The surface covered by the antibody Fv centred on a helical stretch of its target, a cyanobacterial SRPBCC family protein, and extended onto a neighbouring strand, nearby loops and the C-terminus. It was largely polar, with acidic side chains near the middle and arginines towards the edges. All structures and outcomes described here were computed, and none was checked by experiment.

Target sequence: MLLPSQVTASRSAELKASQARVFQTVTNIEEQTEWRKDIKSVRVHPSGKSWTEETTAGTIIDFEVRHKEQNVRFDIEFVSKQGFSGSWVRVFIPSSNGTMVQITETIEIQNPIFRVMSRIFGFTDKFIDTYLTQLKEAVENR

Starting Fv: VH: QVQLQQSGAELVKPGASVKLSCKASGYDFTRFRMNWVRQRPEQGLEWIGWISPQSGRTQYNEKFKGKATLTTDTSSSTAYMQLSRLTSEDSAVYFCARGSLGSQLLYWGQGTLVTVSA VL: DIVMTQSPATLSVTPGDRVSLSCRASQSIDDLLHWYQQKSHESPRLLIKYASELLSGIPSRFSGSGSGSDFTLSINSVEPEDVGVYYCQNGYNNRITFGAGTKLELK

Here is the predicted structure of the unmutated complex.
């Protein structure tokens, strides 16, 4: 049986910051490199609803907004010429100590070998975990 | 140590243009928006706009569209603001201020005085 | 754009006074409100971010409160060096607007 080409992962984090502060940090695409250390550059396209990221590892990823509900939800789709595509659904829920952020990633990996390596080493989970760790630092320490 | 060093005072005639500079040091210039703020004599602070050094994208206060043009030179870590068609109403101190999360303006330049006089 | 209204325009105080400066936004901005101090002939200085978070190095006599559209900067015991103009700033929607300022001066 071959590994599925599509993988779904979910993570959540409790952030000690208001919903609006967290949402603005997440949706302010042009300032992502201020707090995302694994991103080298971000180029927002003229529409403001799509952009290109280059990671410090040299990966180029194109993004497009699919859904944005102020302070509540921010959905994106992405594609990379390095052979993956997918979506993030981000939900922002008020909590007693701030904001609960839930991220659901669905990713399709075209290369079967990279699919296997990604599963063994948990690369998709590590990407979400890195994002949430940096987001927590950004909204709680800045 | 983050520093924003602005160019020196300008004395210009009505109708002219001037280009102000703001040289940044002590941080990665490309990772933060640069904001410009006007303060006319004995008046409050007025936001002019910001520019992203990474993308070249700008956002302007409507009041300053057509008056101010923001640019950057990433190789020299310098932000520029050109003010055009100057009038006496444009006489002011102009600050650059580095943007941060939440539109915080934590670091400010020392200001550049522009005097428009016939 | 979101209009920021500060009151009073001028506040005359004696050292040791407890004072409060008001800032009102024309719509809800949650806690995305920042306070600045500008002393004569100086650049503005960020005092308080996100309505209530005191910047490192700012004296503990300064505090901020509020959320939504009504915000207050308080100084629990004014000192002579606190003379200057205080500005609130909207941080919502990436478009910056300032209040007109409250001038704090000694009697």
């Amino acid at each position: 049986m071959l590994l599925p080409s599509q993988v779904t992962a979910s993570r959540s984090a409790e952030l000690k910051a208001s919903q609006a502060r967290v949402f603005q940090t997440v949706t302010n695409i042009e300032e992502q490199t201020e707090w995302r250390k694994d991103i080298k550059s971000v180029r927002v396209h003229p529409s403001g609803k799509s952009w290109t990221e280059e990671t410090t590892a040299g990966t180029i990823i194109d993004f497009e907004v699919r859904h944005k509900e102020q302070n509540v939800r921010f959905d994106i789709e992405f594609v990379s010429k390095q052979g993956f595509s997918g979506s993030w659904v981000r939900v922002f829920i008020p909590s007693s100590n701030g904001t609960m952020v839930q991220i659901t990633e669905t990713i399709e990996i075209q290369n079967p070998i990279f699919r296997v390596m990604s599963r063994i080493f948990g690369f998709t989970d590590k990407f979400i975990d890195t994002y949430l760790t940096q987001l927590k630092e950004a909204v709680e320490n800045r | 140590q983050v520093q924003l060093q602005q160019s020196g005072a300008e004395l210009v005639k009505p109708g002219a243009s001037v280009k102000l500079s703001c040289k940044a040091s002590g941080y990665d210039f490309t990772r933060f928006r640069m904001n410009w703020v006007r303060q006319r004599p004995e008046q409050g602070l007025e936001w002019i706009g910001w520019i992203s050094p990474q993308s070249g994208r700008t956002q302007y206060n409507e009041k300053f569209k057509g008056k101010a043009t923001l640019t950057t030179d990433t190789s020299s870590s310098t932000a520029y603001m050109q003010l055009s068609r100057l009038t006496s109403e444009d006489s002011a101190v102009y600050f650059c201020a580095r943007g941060s999360l939440g539109s915080q303006l934590l670091y400010w330049g020392q200001g550049t005085l522009v005097t428009v006089s016939a | 754009d979101i209009v920021m209204t500060q009151s009073p325009a001028t506040l005359s105080v004696t050292p040791g006074d407890r004072v409060s400066l008001s800032c009102r936004a024309s719509q809800s901005i949650d806690d995305l409100l920042h306070w600045y101090q500008q002393k004569s002939h100086e650049s503005p200085r960020l005092l308080i971010k996100y309505a209530s978070e005191l910047l490192s190095g700012i004296p503990s006599r300064f505090s901020g409160s509020g959320s939504g559209s009504d915000f207050t900067l308080s100084i629990n015991s004014v000192e002579p060096e606190d003379v200057g103009v205080y500005y609130c700033q909207n941080g919502y929607n990436n478009r910056i607007t300032f209040g007109a300022g409250t001038k704090l001066e000694l009697k």

Residues were numbered sequentially along the heavy chain (HC), light chain (LC) and target, without an antibody numbering scheme. Each variant was compared with the parent, meaning the best design up to that point.

The first variant was LC L32Y+N94H. LC Leu32, in CDR-L1, had rested against target Ala20, Arg21 and Gln24, while LC Asn94, in CDR-L3, had hydrogen-bonded to target Asn28. The pair was predicted to be severely damaging, and the starting design remained the parent. No reliable binding geometry emerged. Both new rings may have been too bulky, but their effects could not be separated.

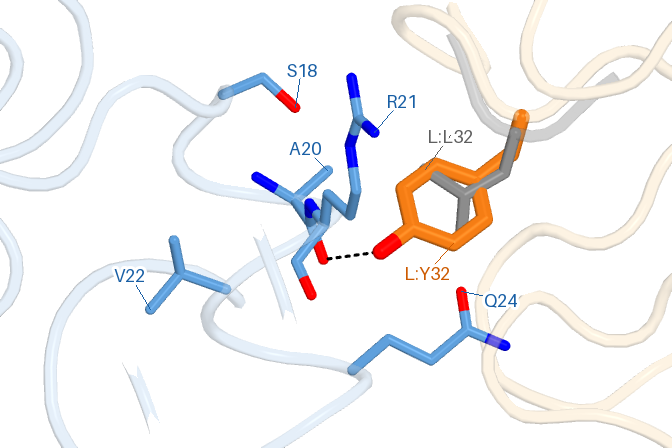
LC L32Y beside target Ala20, Arg21 and Gln24, with the old side chain gray, the new one orange and target residues blue. Dashes in these pictures mark polar contacts in a single prediction; the text follows the consensus of the predictions, so the two can differ.

HC S55Y replaced a CDR-H2 serine that had hydrogen-bonded to target Glu30. This variant ranked better and became the parent. The tyrosine lay along target Ser41, Val42 and Arg43 and hydrogen-bonded to Ser41, while HC Gln54 gained contacts with the same strand. Covering strand surface beyond the reach of serine probably outweighed the loss of hydrogen bonds to target Glu30, Asn28 and Gln70.

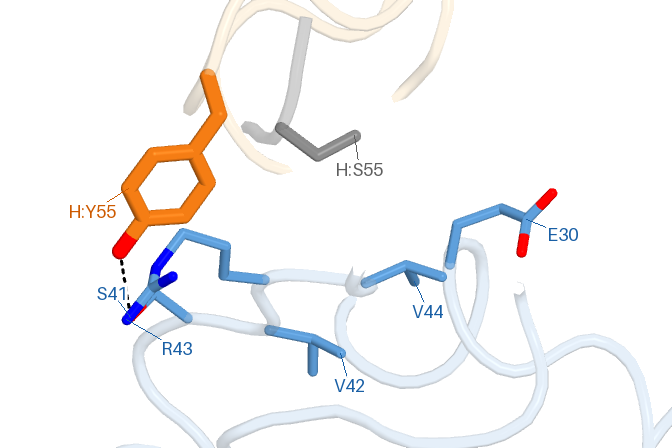
HC S55Y with target Glu30 and the strand from Ser41 to Val44.

LC Y50F removed the hydroxyl from a CDR-L2 ring that packed against target Arg21. The result was a poorer predicted binder and was set aside. Phenylalanine kept the packing, but HC Gln104 lost its hydrogen bond to the backbone of target Arg142. The hydroxyl may have helped to organise this polar corner, although its own contacts did not explain the decline.

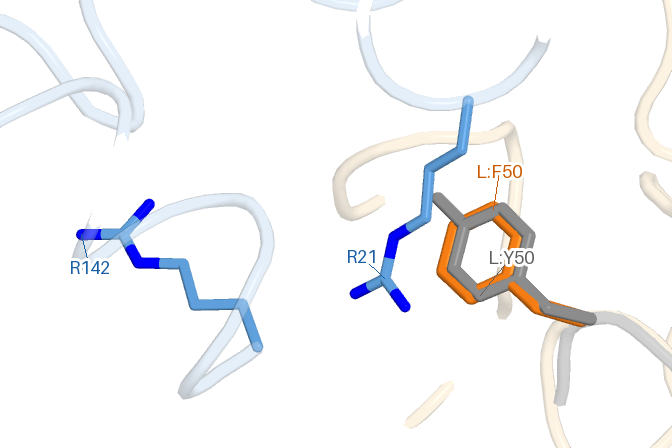
LC Y50F near target Arg21 and Arg142.

HC G102Y placed a large side chain in CDR-H3, where glycine had only grazed target Gln24 and Glu31. It ranked far worse than the parent. The tyrosine nevertheless packed against target Arg21, Gln24 and Thr25, hydrogen-bonding to Thr25 and the Arg21 backbone, while the bond from HC Gln104 to target Arg142 disappeared. These additions did not account for the outcome; the loop may have needed the small size or backbone freedom of glycine.

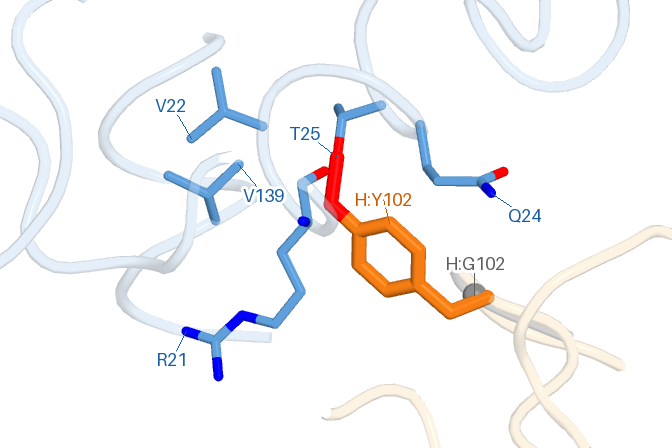
HC G102Y beside target Arg21, Gln24 and Thr25.

HC F32H+Q54N altered two loops together. HC Phe32, in CDR-H1, had packed against target Glu34, and HC Gln54, in CDR-H2, had touched target Ser41 and hydrogen-bonded to the backbone of Lys40 and Val42. The combination was predicted to be advantageous and was carried forward. Histidine stayed against Glu34, asparagine kept only the Ser41 packing, and LC Leu32 regained contact with target Ala20. A more polar ring may have suited the glutamate, but neither replacement could be credited alone.

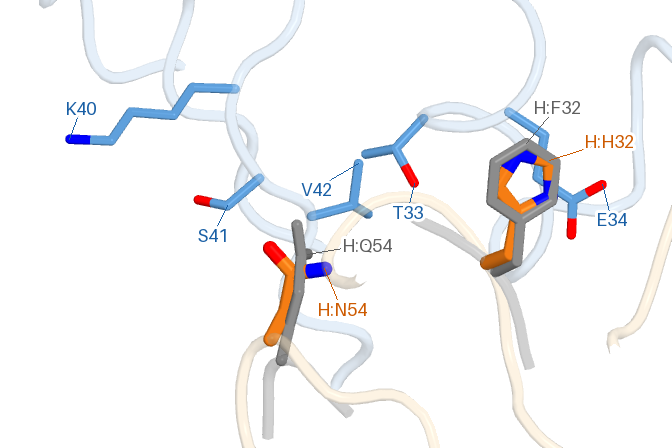
HC F32H+Q54N with target Glu34, Lys40, Ser41 and Val42.

In HC S100N+Q104R, both CDR-H3 positions had by then been only marginally engaged, Ser100 with target Glu31 and Glu34, and Gln104 with target Arg142. The variant was superior by the score and became the new parent. The asparagine remained peripheral, the arginine came close to the similarly charged target Arg21, and LC Asn94 gained packing against target Glu30. These contacts offered little explanation, so an indirect effect on loop shape was possible.

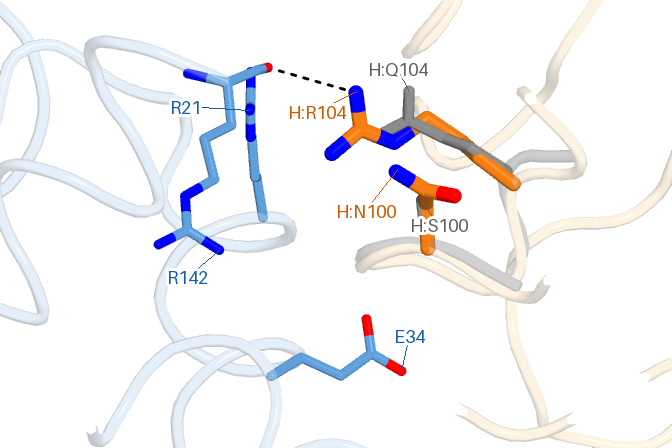
HC S100N+Q104R near target Arg21, Glu34 and Arg142.

HC R31K+R104Y exchanged two arginines. HC Arg31, in CDR-H1, had packed on target Thr33 and hydrogen-bonded to the backbone of Thr33, Arg36, Lys37 and Ile39; HC Arg104 had lain near target Arg21. Binding was predicted to be weaker, and the parent was kept. Lysine retained only the Thr33 packing, and tyrosine scarcely reached target Arg142. Lysine preserves charge but lacks the branched guanidinium group that can bridge several carbonyls, a plausible cause of the decline, though not an isolated one.

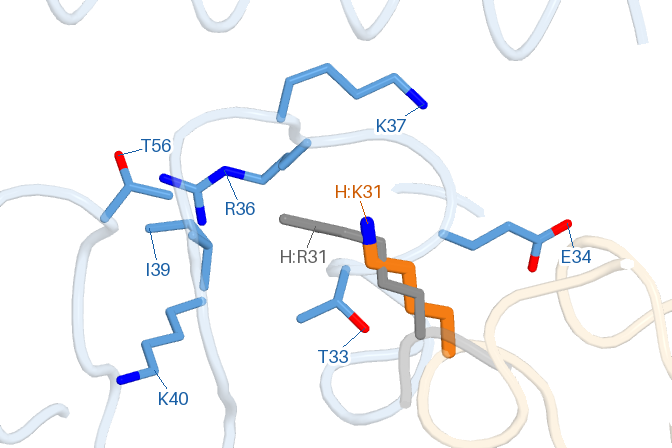
HC R31K with target Thr33, Arg36, Lys37 and Ile39.

HC Y55E was next combined with LC N93Y. HC Tyr55 had covered target Val42 and Arg43, whereas LC Asn93, in CDR-L3, had hardly met target Gln24. The pair was predicted to be tolerated, without displacing the parent. The glutamate largely left the strand, while the new tyrosine packed against target Gln24, Thr27 and Asn28 and hydrogen-bonded to Gln24, Thr27 and Gln70. A gain on the LC side may have offset a loss on the HC side.

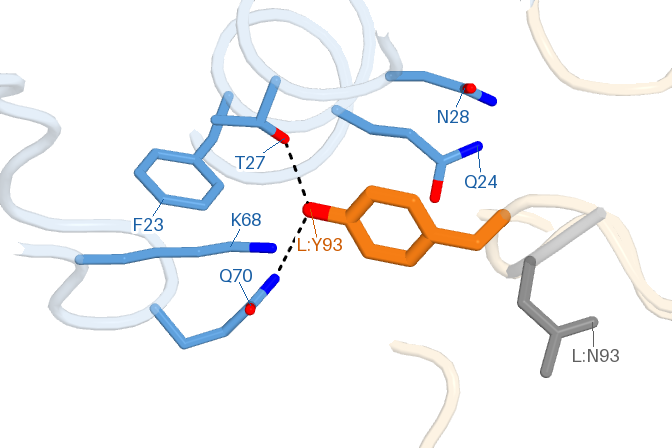
LC N93Y beside target Gln24, Thr27, Asn28 and Gln70.

HC R104V with LC K49W removed both positive charges lying near target Arg21. LC Lys49, a framework residue, had also packed against target Arg142 and hydrogen-bonded to its backbone. This variant was inferior by the score and was not retained. Valine made no lasting contact, tryptophan only brushed target Asn141, and LC Leu32 lost its packing against target Ala20 and Arg21. Any relief of charge repulsion was apparently too small to compensate.

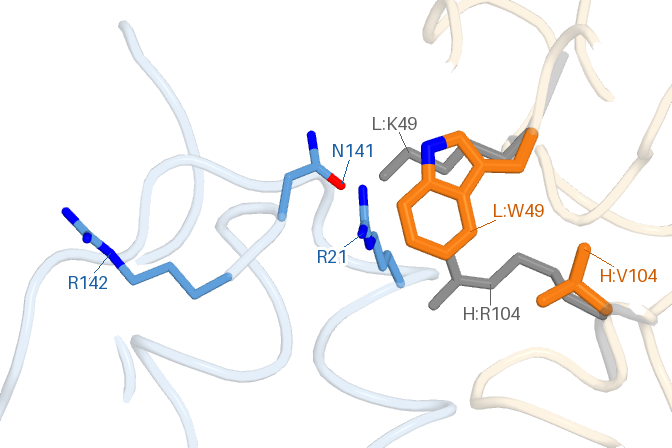
LC K49W and HC R104V near target Arg21, Asn141 and Arg142.

HC Y55I and LC L32I introduced isoleucine on both sides of the interface, in place of the ring on target Val42 and Arg43 and the leucine on target Ala20, Arg21 and Gln24. The design was a far poorer predicted binder and was dropped. HC Ile55 no longer reached Val42, LC Ile32 no longer reached Arg21, and HC Arg33 and Trp50 lost their packing against target Glu30. Branching close to the backbone may have fitted either site badly.

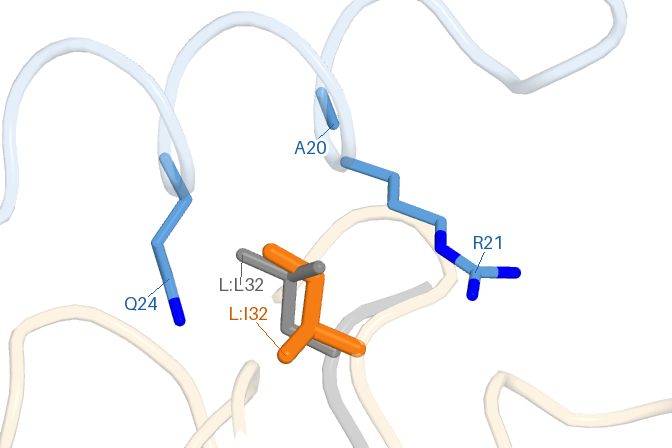
LC L32I with target Ala20, Arg21 and Gln24.

LC Y92L+N93S changed adjacent CDR-L3 residues. LC Tyr92 had hydrogen-bonded to target Gln70 and, through its backbone, to target Gln24, which LC Asn93 only skirted. The ranking was essentially unchanged, so the parent stood. Leucine preserved the backbone bond but not the bond to Gln70, and serine made no persistent contact. The original side chains therefore seemed to contribute little.

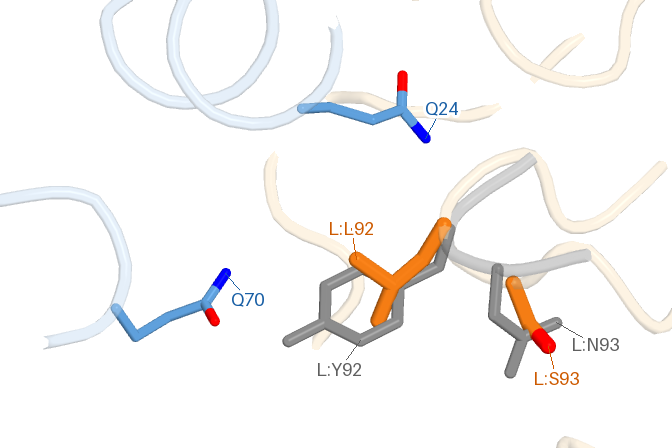
LC Y92L+N93S near target Gln24 and Gln70.

HC L101S shortened a CDR-H3 residue that had nestled among target Glu31, Glu34, Trp35 and Ala138 and bonded to Glu34 through its backbone. The variant was predicted to bind more weakly and was not adopted. Serine kept the hydrogen bond but lost all the packing. As a single replacement, it pointed fairly directly to the value of nonpolar bulk at this spot.

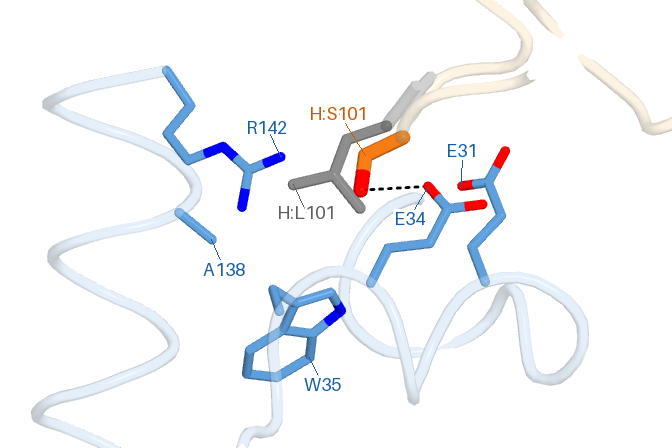
HC L101S among target Glu31, Glu34, Trp35 and Ala138.

HC R31Y was paired with LC Y50M, replacing the arginine bonded to the target backbone between Thr33 and Ile39 and the ring against target Arg21. The pair ranked much worse, leaving the parent in place. The complex could not be modelled with confidence, so no new contacts were assigned. Loss of the guanidinium group, the aromatic face or both could have been responsible.

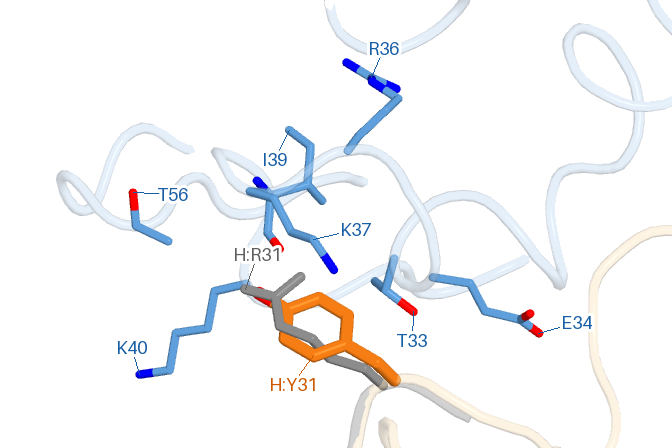
HC R31Y near target Thr33, Arg36, Lys37 and Ile39, with the variant superimposed on the parent's pose.

HC R31S with LC L32I revisited the same arginine, together with the leucine on target Ala20, Arg21 and Gln24. This combination was predicted to be strongly damaging and was discarded. Serine made only glancing contact with target Glu31 and Thr33, and isoleucine again missed Arg21. HC Arg33 also switched its salt bridge from target Glu31 to Glu30. Serine was presumably too short to bridge the backbone carbonyls, although the isoleucine may have shared the blame.

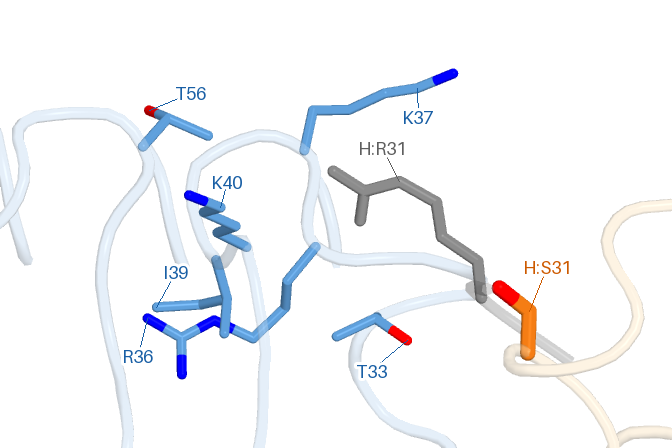
HC R31S with target Thr33, Arg36, Lys37 and Ile39.

HC Y55F removed only the hydroxyl from the ring lying on target Val42 and Arg43. The replacement was predicted to be tolerated, and the parent was unchanged. Phenylalanine covered target Ser41, Val42 and Arg43, while HC Asn54 lost contact with Ser41. The earlier gain over serine thus probably came from the ring rather than its hydroxyl.

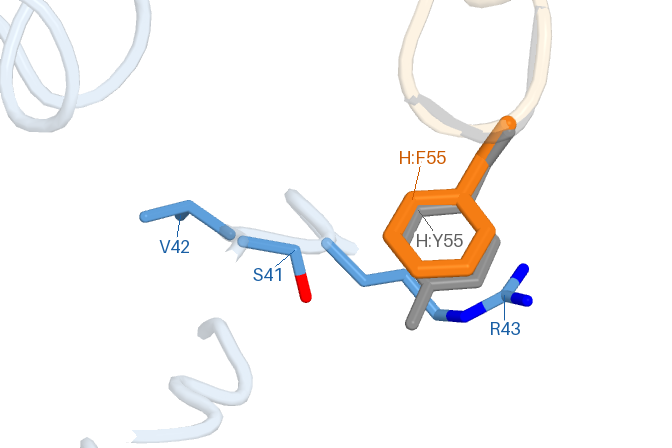
HC Y55F against target Ser41, Val42 and Arg43.

HC R31Y+R33Y replaced both CDR-H1 arginines. HC Arg31 had held the target backbone between Thr33 and Ile39, and HC Arg33 had packed against target Glu30 and formed a salt bridge with Glu31. The variant was markedly inferior by the score. The Fv shifted, with HC Tyr31 lying on target Thr33 and Val42 and bonding to the Val42 backbone, and HC Tyr33 bonding to Glu30. These neutral contacts apparently could not substitute for positive charge facing carbonyls and carboxylates.

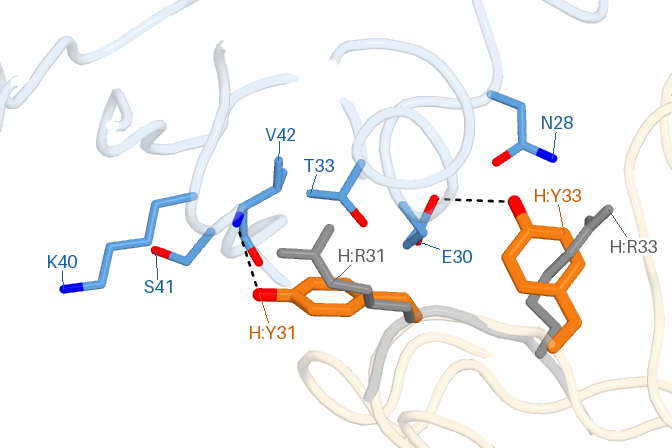
HC R31Y+R33Y near target Glu30, Thr33 and Val42, with the parent superimposed on the new pose.

The best design overall carried HC F32H+Q54N+S55Y+S100N+Q104R and an unaltered LC. It ranked far better than the starting Fv, and its interface was predicted with confidence.

Final Fv: VH: QVQLQQSGAELVKPGASVKLSCKASGYDFTRHRMNWVRQRPEQGLEWIGWISPNYGRTQYNEKFKGKATLTTDTSSSTAYMQLSRLTSEDSAVYFCARGNLGSRLLYWGQGTLVTVSA VL: DIVMTQSPATLSVTPGDRVSLSCRASQSIDDLLHWYQQKSHESPRLLIKYASELLSGIPSRFSGSGSGSDFTLSINSVEPEDVGVYYCQNGYNNRITFGAGTKLELK

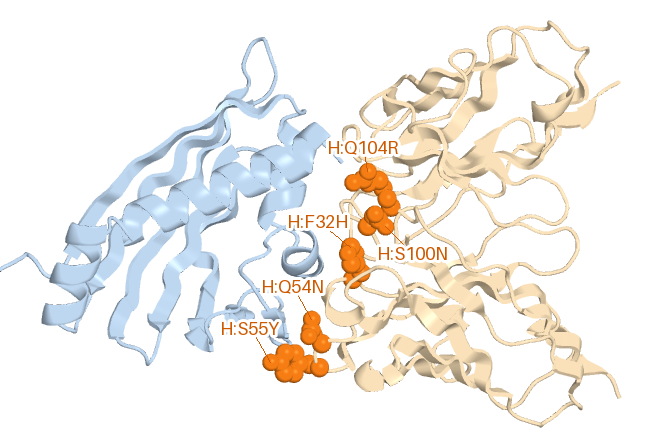
The final complex, with the target pale blue, the binder pale orange and side chains differing from the start as orange spheres.

The predictions favoured arginine at HC 31, facing the target backbone from Thr33 to Ile39, and HC Arg33 and Arg57 against target Glu31 and Glu30, although none was tested alone. Single replacements supported nonpolar bulk at HC 101 beside target Trp35 and Ala138, an aromatic ring at HC 55 over the strand, glycine at HC 102 and tyrosine at LC 50 against target Arg21. Paired replacements suggested keeping LC Leu32 on the Ala20–Gln24 helix and LC Lys49 against target Arg142, along with HC His32, Asn54, Asn100 and Arg104. LC 92 and 93 appeared permissive.

The modelled interface argued against enlarging HC 102, trimming HC 101, reshaping LC 32 or giving up the CDR-H1 arginines. Neither adding contacts nor removing like charges was enough in itself to improve predicted binding.